Tuning a minibinder against a FABP domain-containing protein

Our starting design is an 83-residue helical minibinder that lays its second helix across the target, with some support from its first. The target is a FABP domain-containing protein from Rhabditida, possibly just one domain of it.

Target sequence: MAEKKEYEFKWDGKEIKHRWDGFVKFGNASAVEMTGKNFDKWLKDAGVIDSKNITTTMTGIAFSKITGSKKKANFNETKDILAAVAEDRARKTKKDPQSK

Starting design: SLEELKKELKRLIANFKIIKSRMQKRIEELKEKINEAKKNGGSEEEIEELEKEFDKAVKNLIFLQAMFALDEKELREKIKEAQ

Predicted structure:
């Protein structure tokens, strides 16, 4: 009997892009790329952004680093921004002994 | 059906809580190992390997949280539409 693979998170464009599009279009049904505002909404809803470990200042820096003057992220750029946020989280956790 | 969607949401949330807890525990264990290696004069290679595992574990947790939020949002919207 095959085991369920629901714990493998793949950025492969399957159903993830459809769901990502939902956050892209929050507040603007015509949007086709992720804004920094909606990226932050997604990460707040996810519990990734909080007042302790990851702040909107950190996510804003990561977003700007990847998107530059465009100020919007396509699907693959969104993956890169999320990876950058994770790197920042890891650095902060290592420096703060009470951080998880 | 509405009932099937609600059951799937409950399973999604329950599975997420289990996986997140395990990943957070792994991260805490790695942080303690790094701290002990630094205090007890562990080699630079040992500490670097542990920090690499720590960075990977944090990245996996962040991606898990982000992907769970996408799945939860989609399921809650389907439930709202079915009501």
């Amino acid at each position: 009997m095959a085991e369920k693979k629901e714990y493998e998170f793949k950025w492969d464009g399957k159903e993830i892009k459809h769901r990502w599009d939902g956050f892209v279009k929050f507040g603007n049904a015509s949007a086709v790329e992720m804004t920094g505002k909606n990226f932050d909404k997604w990460l707040k809803d996810a519990g990734v952004i909080d007042s302790k470990n990851i702040t909107t200042t950190m996510t804003g820096i990561a977003f700007s680093k990847i998107t530059g003057s465009k100020k919007k992220a396509n699907f693959n750029e969104t993956k890169d921004i999320l990876a950058a946020v994770a790197e920042d989280r890891a650095r902060k956790t290592k420096k703060d002994p009470q951080s998880k | 059906s509405l009932e099937e969607l609600k059951k799937e949401l409950k399973r999604l949330i329950a599975n997420f809580k289990i996986i997140k807890s395990r990943m957070q525990k792994r991260i805490e264990e790695l942080k303690e190992k790094i701290n002990e290696a630094k205090k007890n004069g562990g080699s630079e290679e040992e500490i670097e390997e542990l920090e690499k595992e720590f960075d990977k574990a944090v990245k996996n947790l962040i991606f898990l949280q982000a992907m769970f939020a996408l799945d939860e949002k989609e399921l809650r919207e389907k439930i709202k539409e079915a009501q």

The binder's I62, F63, A66, M67 and L70 meet a largely hydrophobic surface that includes the target's W42, V48 and L82. At the edges, binder D55 and D71 form salt bridges with target K94 and R19, respectively. All structures and effects here come from a prediction model, and real binding may differ. Each variant is compared with the parent sequence, meaning the best design so far.

We begin with F54E, on the binder's second helix, where the phenylalanine rests against the target's A90, T93 and K94. The variant is predicted to bind worse. Glutamate only grazes T93 and K94, and binder K31 loses its hold on target D96 and P97. A negative charge near a lysine apparently cannot replace the ring's packing.

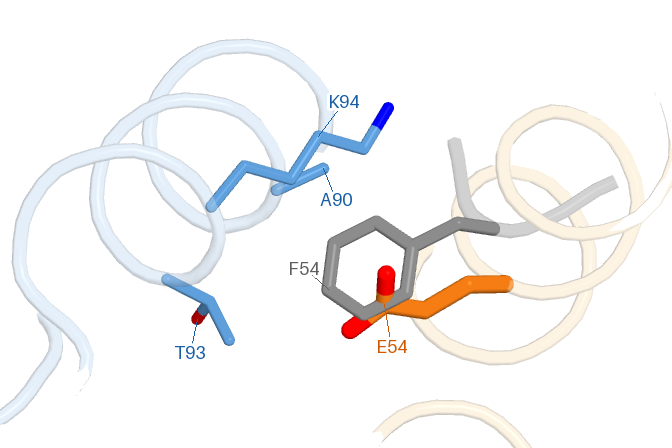
F54E beside target A90, T93 and K94, with the old side chain gray, the new one orange and target residues blue. These views use one predicted model apiece and draw its polar contacts as dashes; the description keeps to bonds found in a majority of the models.

I62P replaces an isoleucine in the same helix that contacts target V48, L82 and A86. This is expected to reduce affinity sharply, and the model finds no reliable placement for the binder. Proline lacks a backbone hydrogen-bond donor, so it probably distorts the main binding helix.

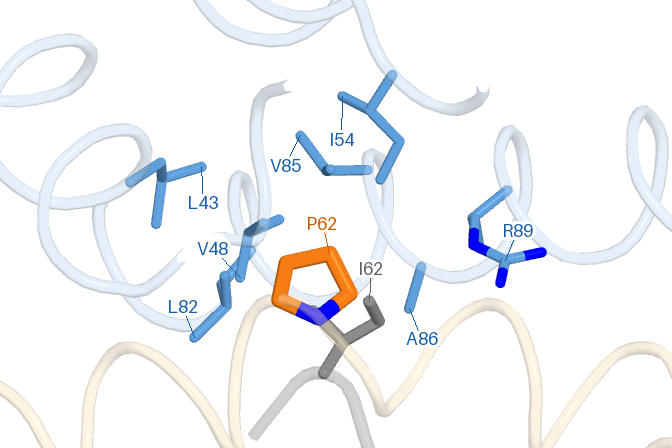
I62P laid onto the earlier design's pose, near target V48, L82 and A86.

Q24D alters a first-helix glutamine that makes no consistent contact with the target. It is predicted to improve binding. The aspartate makes none either, and binder I62 loses contact with target L82, so the contacts do not explain the gain. Q24D joins the parent sequence.

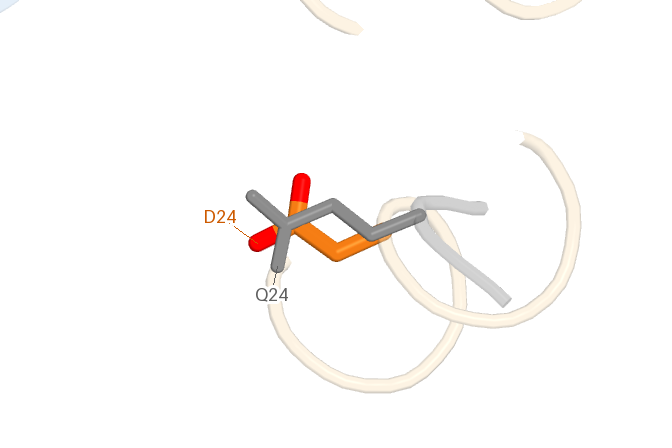
Q24D, with no target residue close enough to be drawn.

R22Y and M23L come together in the first helix, where the arginine lies near the like-charged target K4 and the methionine brushes target Y7. The pair is predicted to impair binding. Both new residues pack against Y7, which looks favorable, so the loss has no evident cause and cannot be assigned to either mutation.

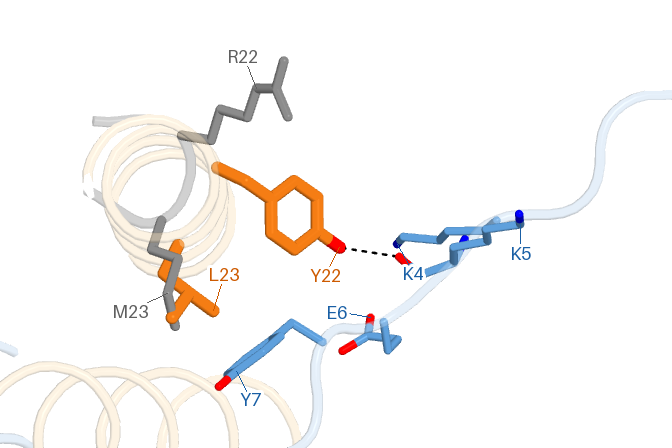
R22Y and M23L beside target K4, K5, E6 and Y7.

R22V changes that arginine again, alongside E51L, a second-helix glutamate that leans on target K94. This variant is predicted to bind much worse. The binder adopts a different pose, with V22 on target V48 and L51 just reaching target M1. Either mutation, or both, could be responsible.

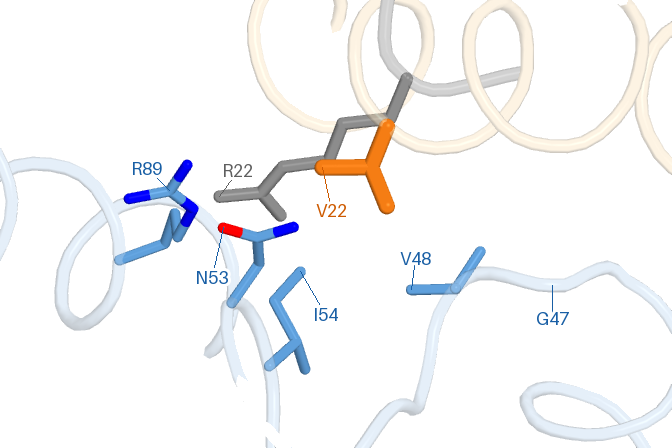
R22V near target G47, V48 and N53, with the old binder laid onto the new pose.

F54W enlarges the ring that lies on target A90, T93 and K94. A large drop in affinity is expected. Tryptophan keeps only the T93 contact, suggesting that its double ring is too bulky to settle here.

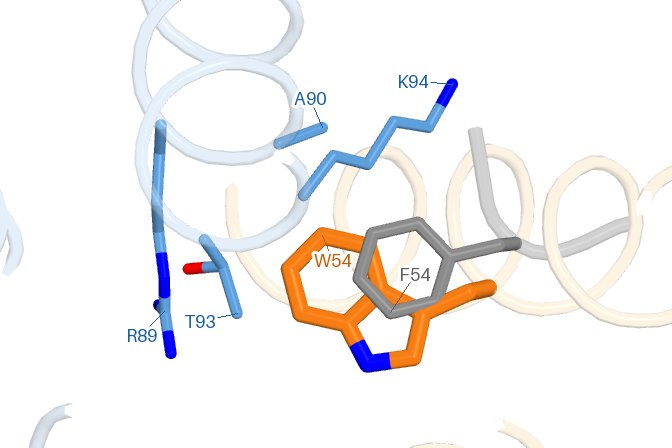
F54W beside target R89, A90, T93 and K94.

I62V shortens the side chain that now touches target V48 and A86. Predicted binding is about the same. Valine keeps both contacts and also reaches target L82, so either branched hydrophobic residue seems to serve. The parent sequence retains isoleucine.

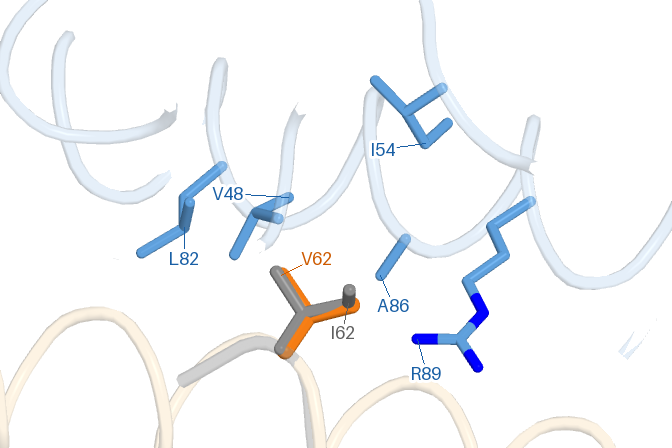
I62V among target V48, L82 and A86.

A69L mutates a second-helix alanine that sits against target A46. It is predicted to impair binding severely. Leucine touches more of the target, adding F23, W42 and D45, but binder Q65 loses its hydrogen bond to the A46 backbone and binder A66 leaves target L82. The extra bulk probably props the helix away from the surface.

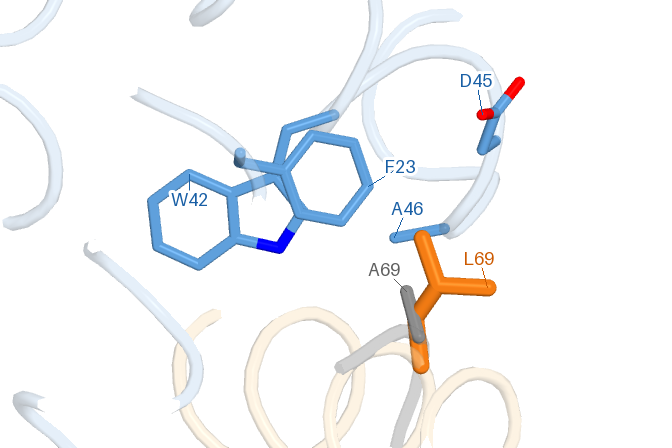
A69L beside target F23, W42, D45 and A46.

With M23Q we return to the methionine that brushes target Y7. Affinity is expected to be essentially unchanged. Glutamine makes the same glancing contact, which suggests that this position contributes little, and the mutation is not kept.

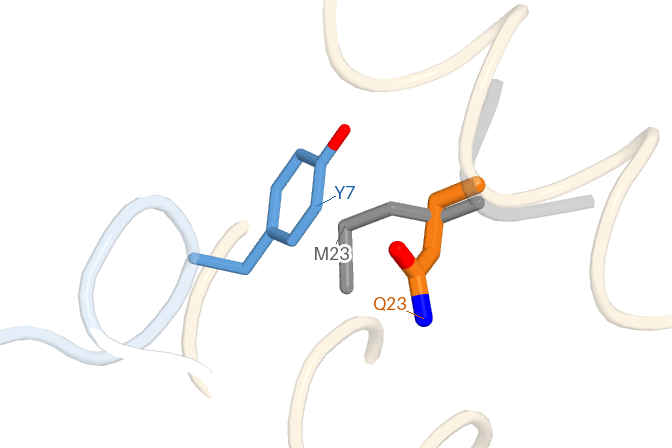
M23Q beside target Y7.

A69G removes the methyl group resting on target A46. The variant is predicted to bind about as well as the parent sequence. Glycine only skims target F23 and A46, while binder Q65 gains a hydrogen bond to the backbone of target G47. Smallness seems to be what matters here, and alanine stays.

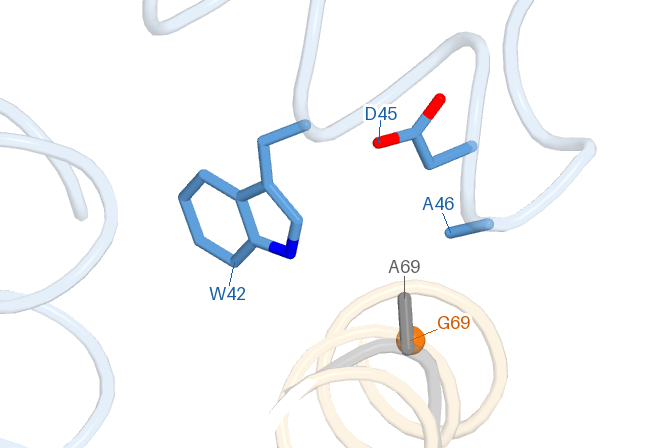
A69G near target W42, D45 and A46.

L70D puts a charge in place of a second-helix leucine nestled among target R19, W20, F23 and W42. This is expected to reduce affinity greatly. Aspartate forms a salt bridge with R19 but abandons the aromatic rings, and binder F63, A66 and K73 each lose a contact. The ion pair is probably poor compensation for that hydrophobic packing.

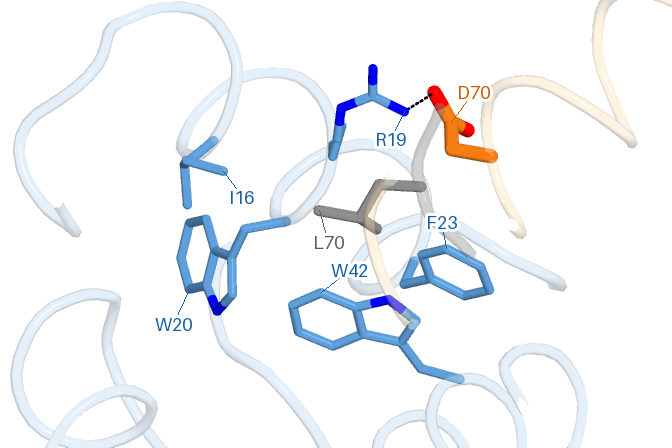
L70D among target R19, W20, F23 and W42.

N60P changes a second-helix asparagine that, in the parent sequence, hydrogen bonds to the backbone of target Y7 and F9 and touches Y7 and E8. The variant is predicted to bind worse. Proline contacts only F9, and although binder V58 and K59 gain contacts, the lost hydrogen bonds and likely helix strain seem to outweigh them.

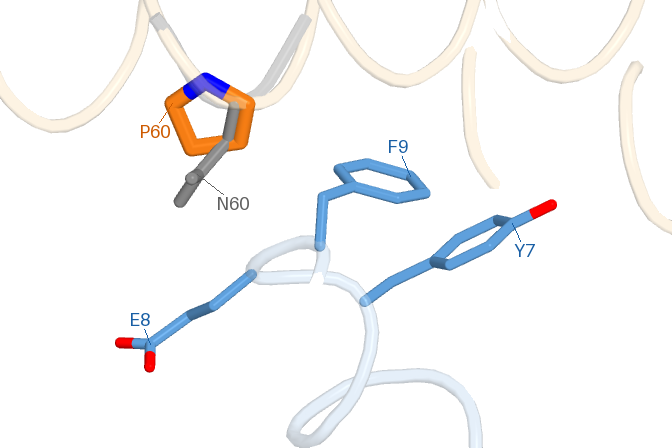
N60P beside target Y7, E8 and F9.

N60R offers the same stretch of target backbone a longer, charged side chain. It is predicted to bind far worse. Arginine finds no stable contact, though binder L64 picks up target F9. Both replacements forfeit the hydrogen bonds, suggesting that asparagine's short amide suits this spot.

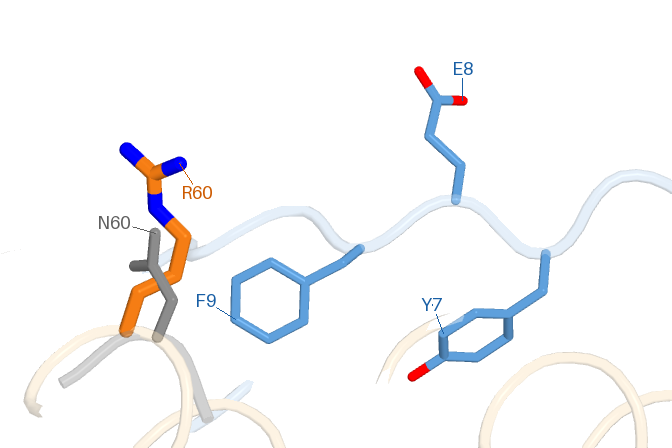
N60R beside target Y7, E8 and F9.

L64V trims a second-helix leucine lying against target Y7. Little change in affinity is expected. Valine preserves the contact, so the extra length appears dispensable, and the parent sequence stays as it is.

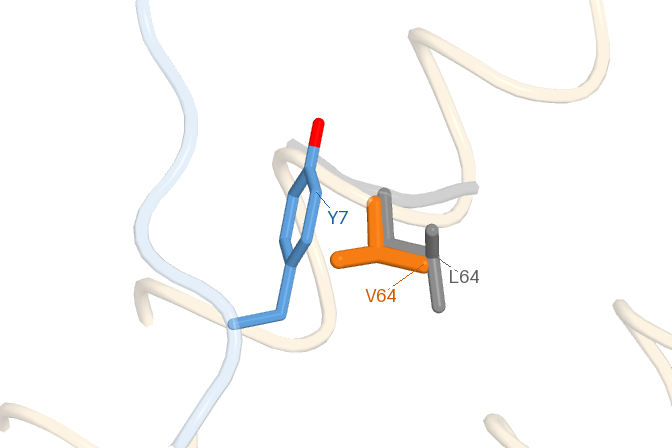
L64V beside target Y7.

F54Y adds a hydroxyl to the ring on target A90, T93 and K94. This mutation is expected to enhance affinity. Tyrosine still packs against A90 and K94, and now hydrogen bonds to T93 and the backbone of target K100. Unlike glutamate or tryptophan, it seems to preserve the fit while adding polar bonds. We carry it forward.

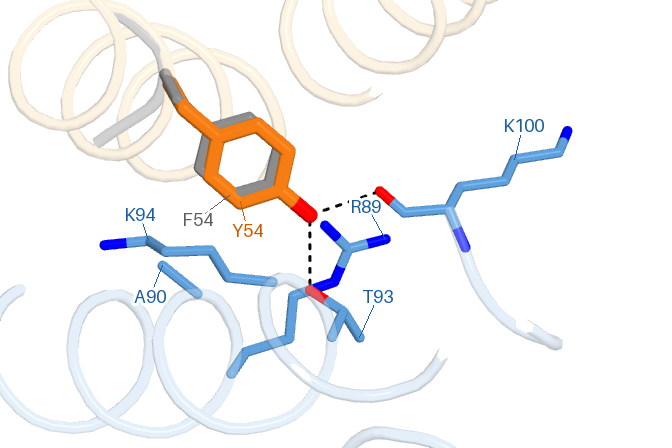
F54Y among target A90, T93, K94 and K100.

K31F and K73F replace two lysines. K31, in the first helix, hydrogen bonds to the backbone of target T93, D96 and S99 and touches K94, while K73, in the second, rests on target F23. Together the mutations are predicted to improve binding. F31 lies against target K94, D96 and P97, and F73 against target F23 and F26. The added nonpolar packing may outweigh the lost hydrogen bonds, including that from binder Y54 to target K100, but neither ring can take the credit alone. Both enter the parent sequence.

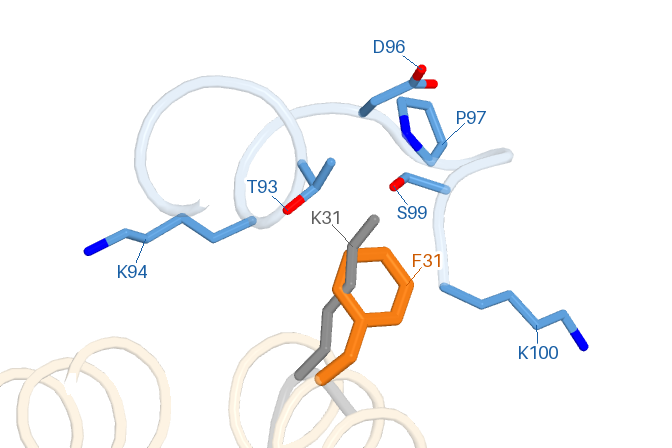
K31F beside target T93, K94, D96, P97 and S99.

Y54R and F63L exchange two second-helix rings. Y54 engages target A90, T93 and K94, and F63 is surrounded by target Y7, E8, W11, K79, L82 and A83. The variant is predicted to bind much worse. Arginine barely reaches K94, leucine touches only target F9 and L82, and binder D55 loses its salt bridge to K94. Reduced packing at both sites is a plausible cause, though their shares cannot be separated.

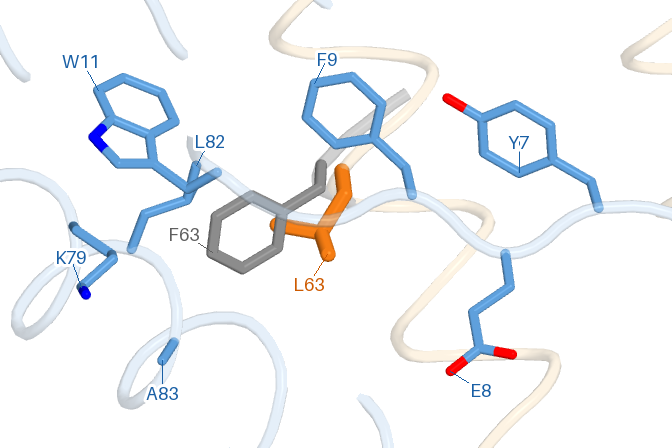
F63L among target Y7, W11, K79, L82 and A83.

The best design overall carries Q24D, K31F, F54Y and K73F. It is predicted to bind far better than the starting design, and its interface is modelled with confidence.

Final design: SLEELKKELKRLIANFKIIKSRMDKRIEELFEKINEAKKNGGSEEEIEELEKEYDKAVKNLIFLQAMFALDEFELREKIKEAQ

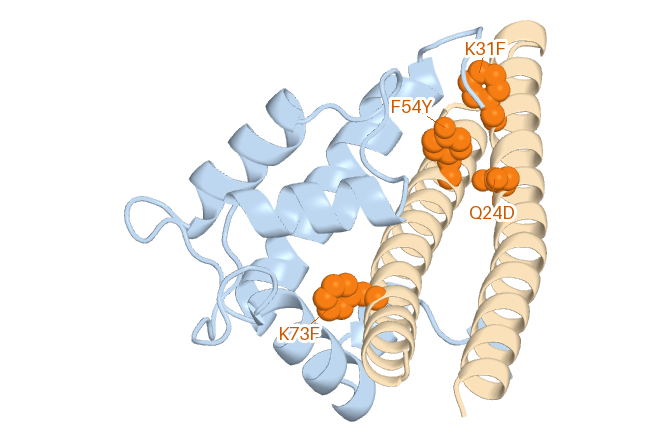
The final complex, with the target pale blue, the binder pale orange and side chains that differ from the start as orange spheres.

So what does this target want? The predictions favor an unbroken helix with a hydrophobic face: isoleucine or valine at binder position 62 against target V48 and A86, and leucine at 70 against target W20, F23 and W42. Phenylalanine at 63 is broadly engaged, though it was never changed alone. Position 54 does best with tyrosine beside target A90, T93 and K94, position 69 with alanine or glycine, and position 60 with asparagine, even though it is not among the final model's contacts. At the edges, phenylalanines at 31 and 73 are favored as a pair, and acidic residues at 55 and 71 meet target K94 and R19. Aspartate at 24 is favored for reasons that remain unclear.

The predictions argue against proline in the binding helix, arginine at 60, charge at 54 or 70, and oversized side chains at 54 or 69, where touching more of the target or offering more bulk does not guarantee a better fit.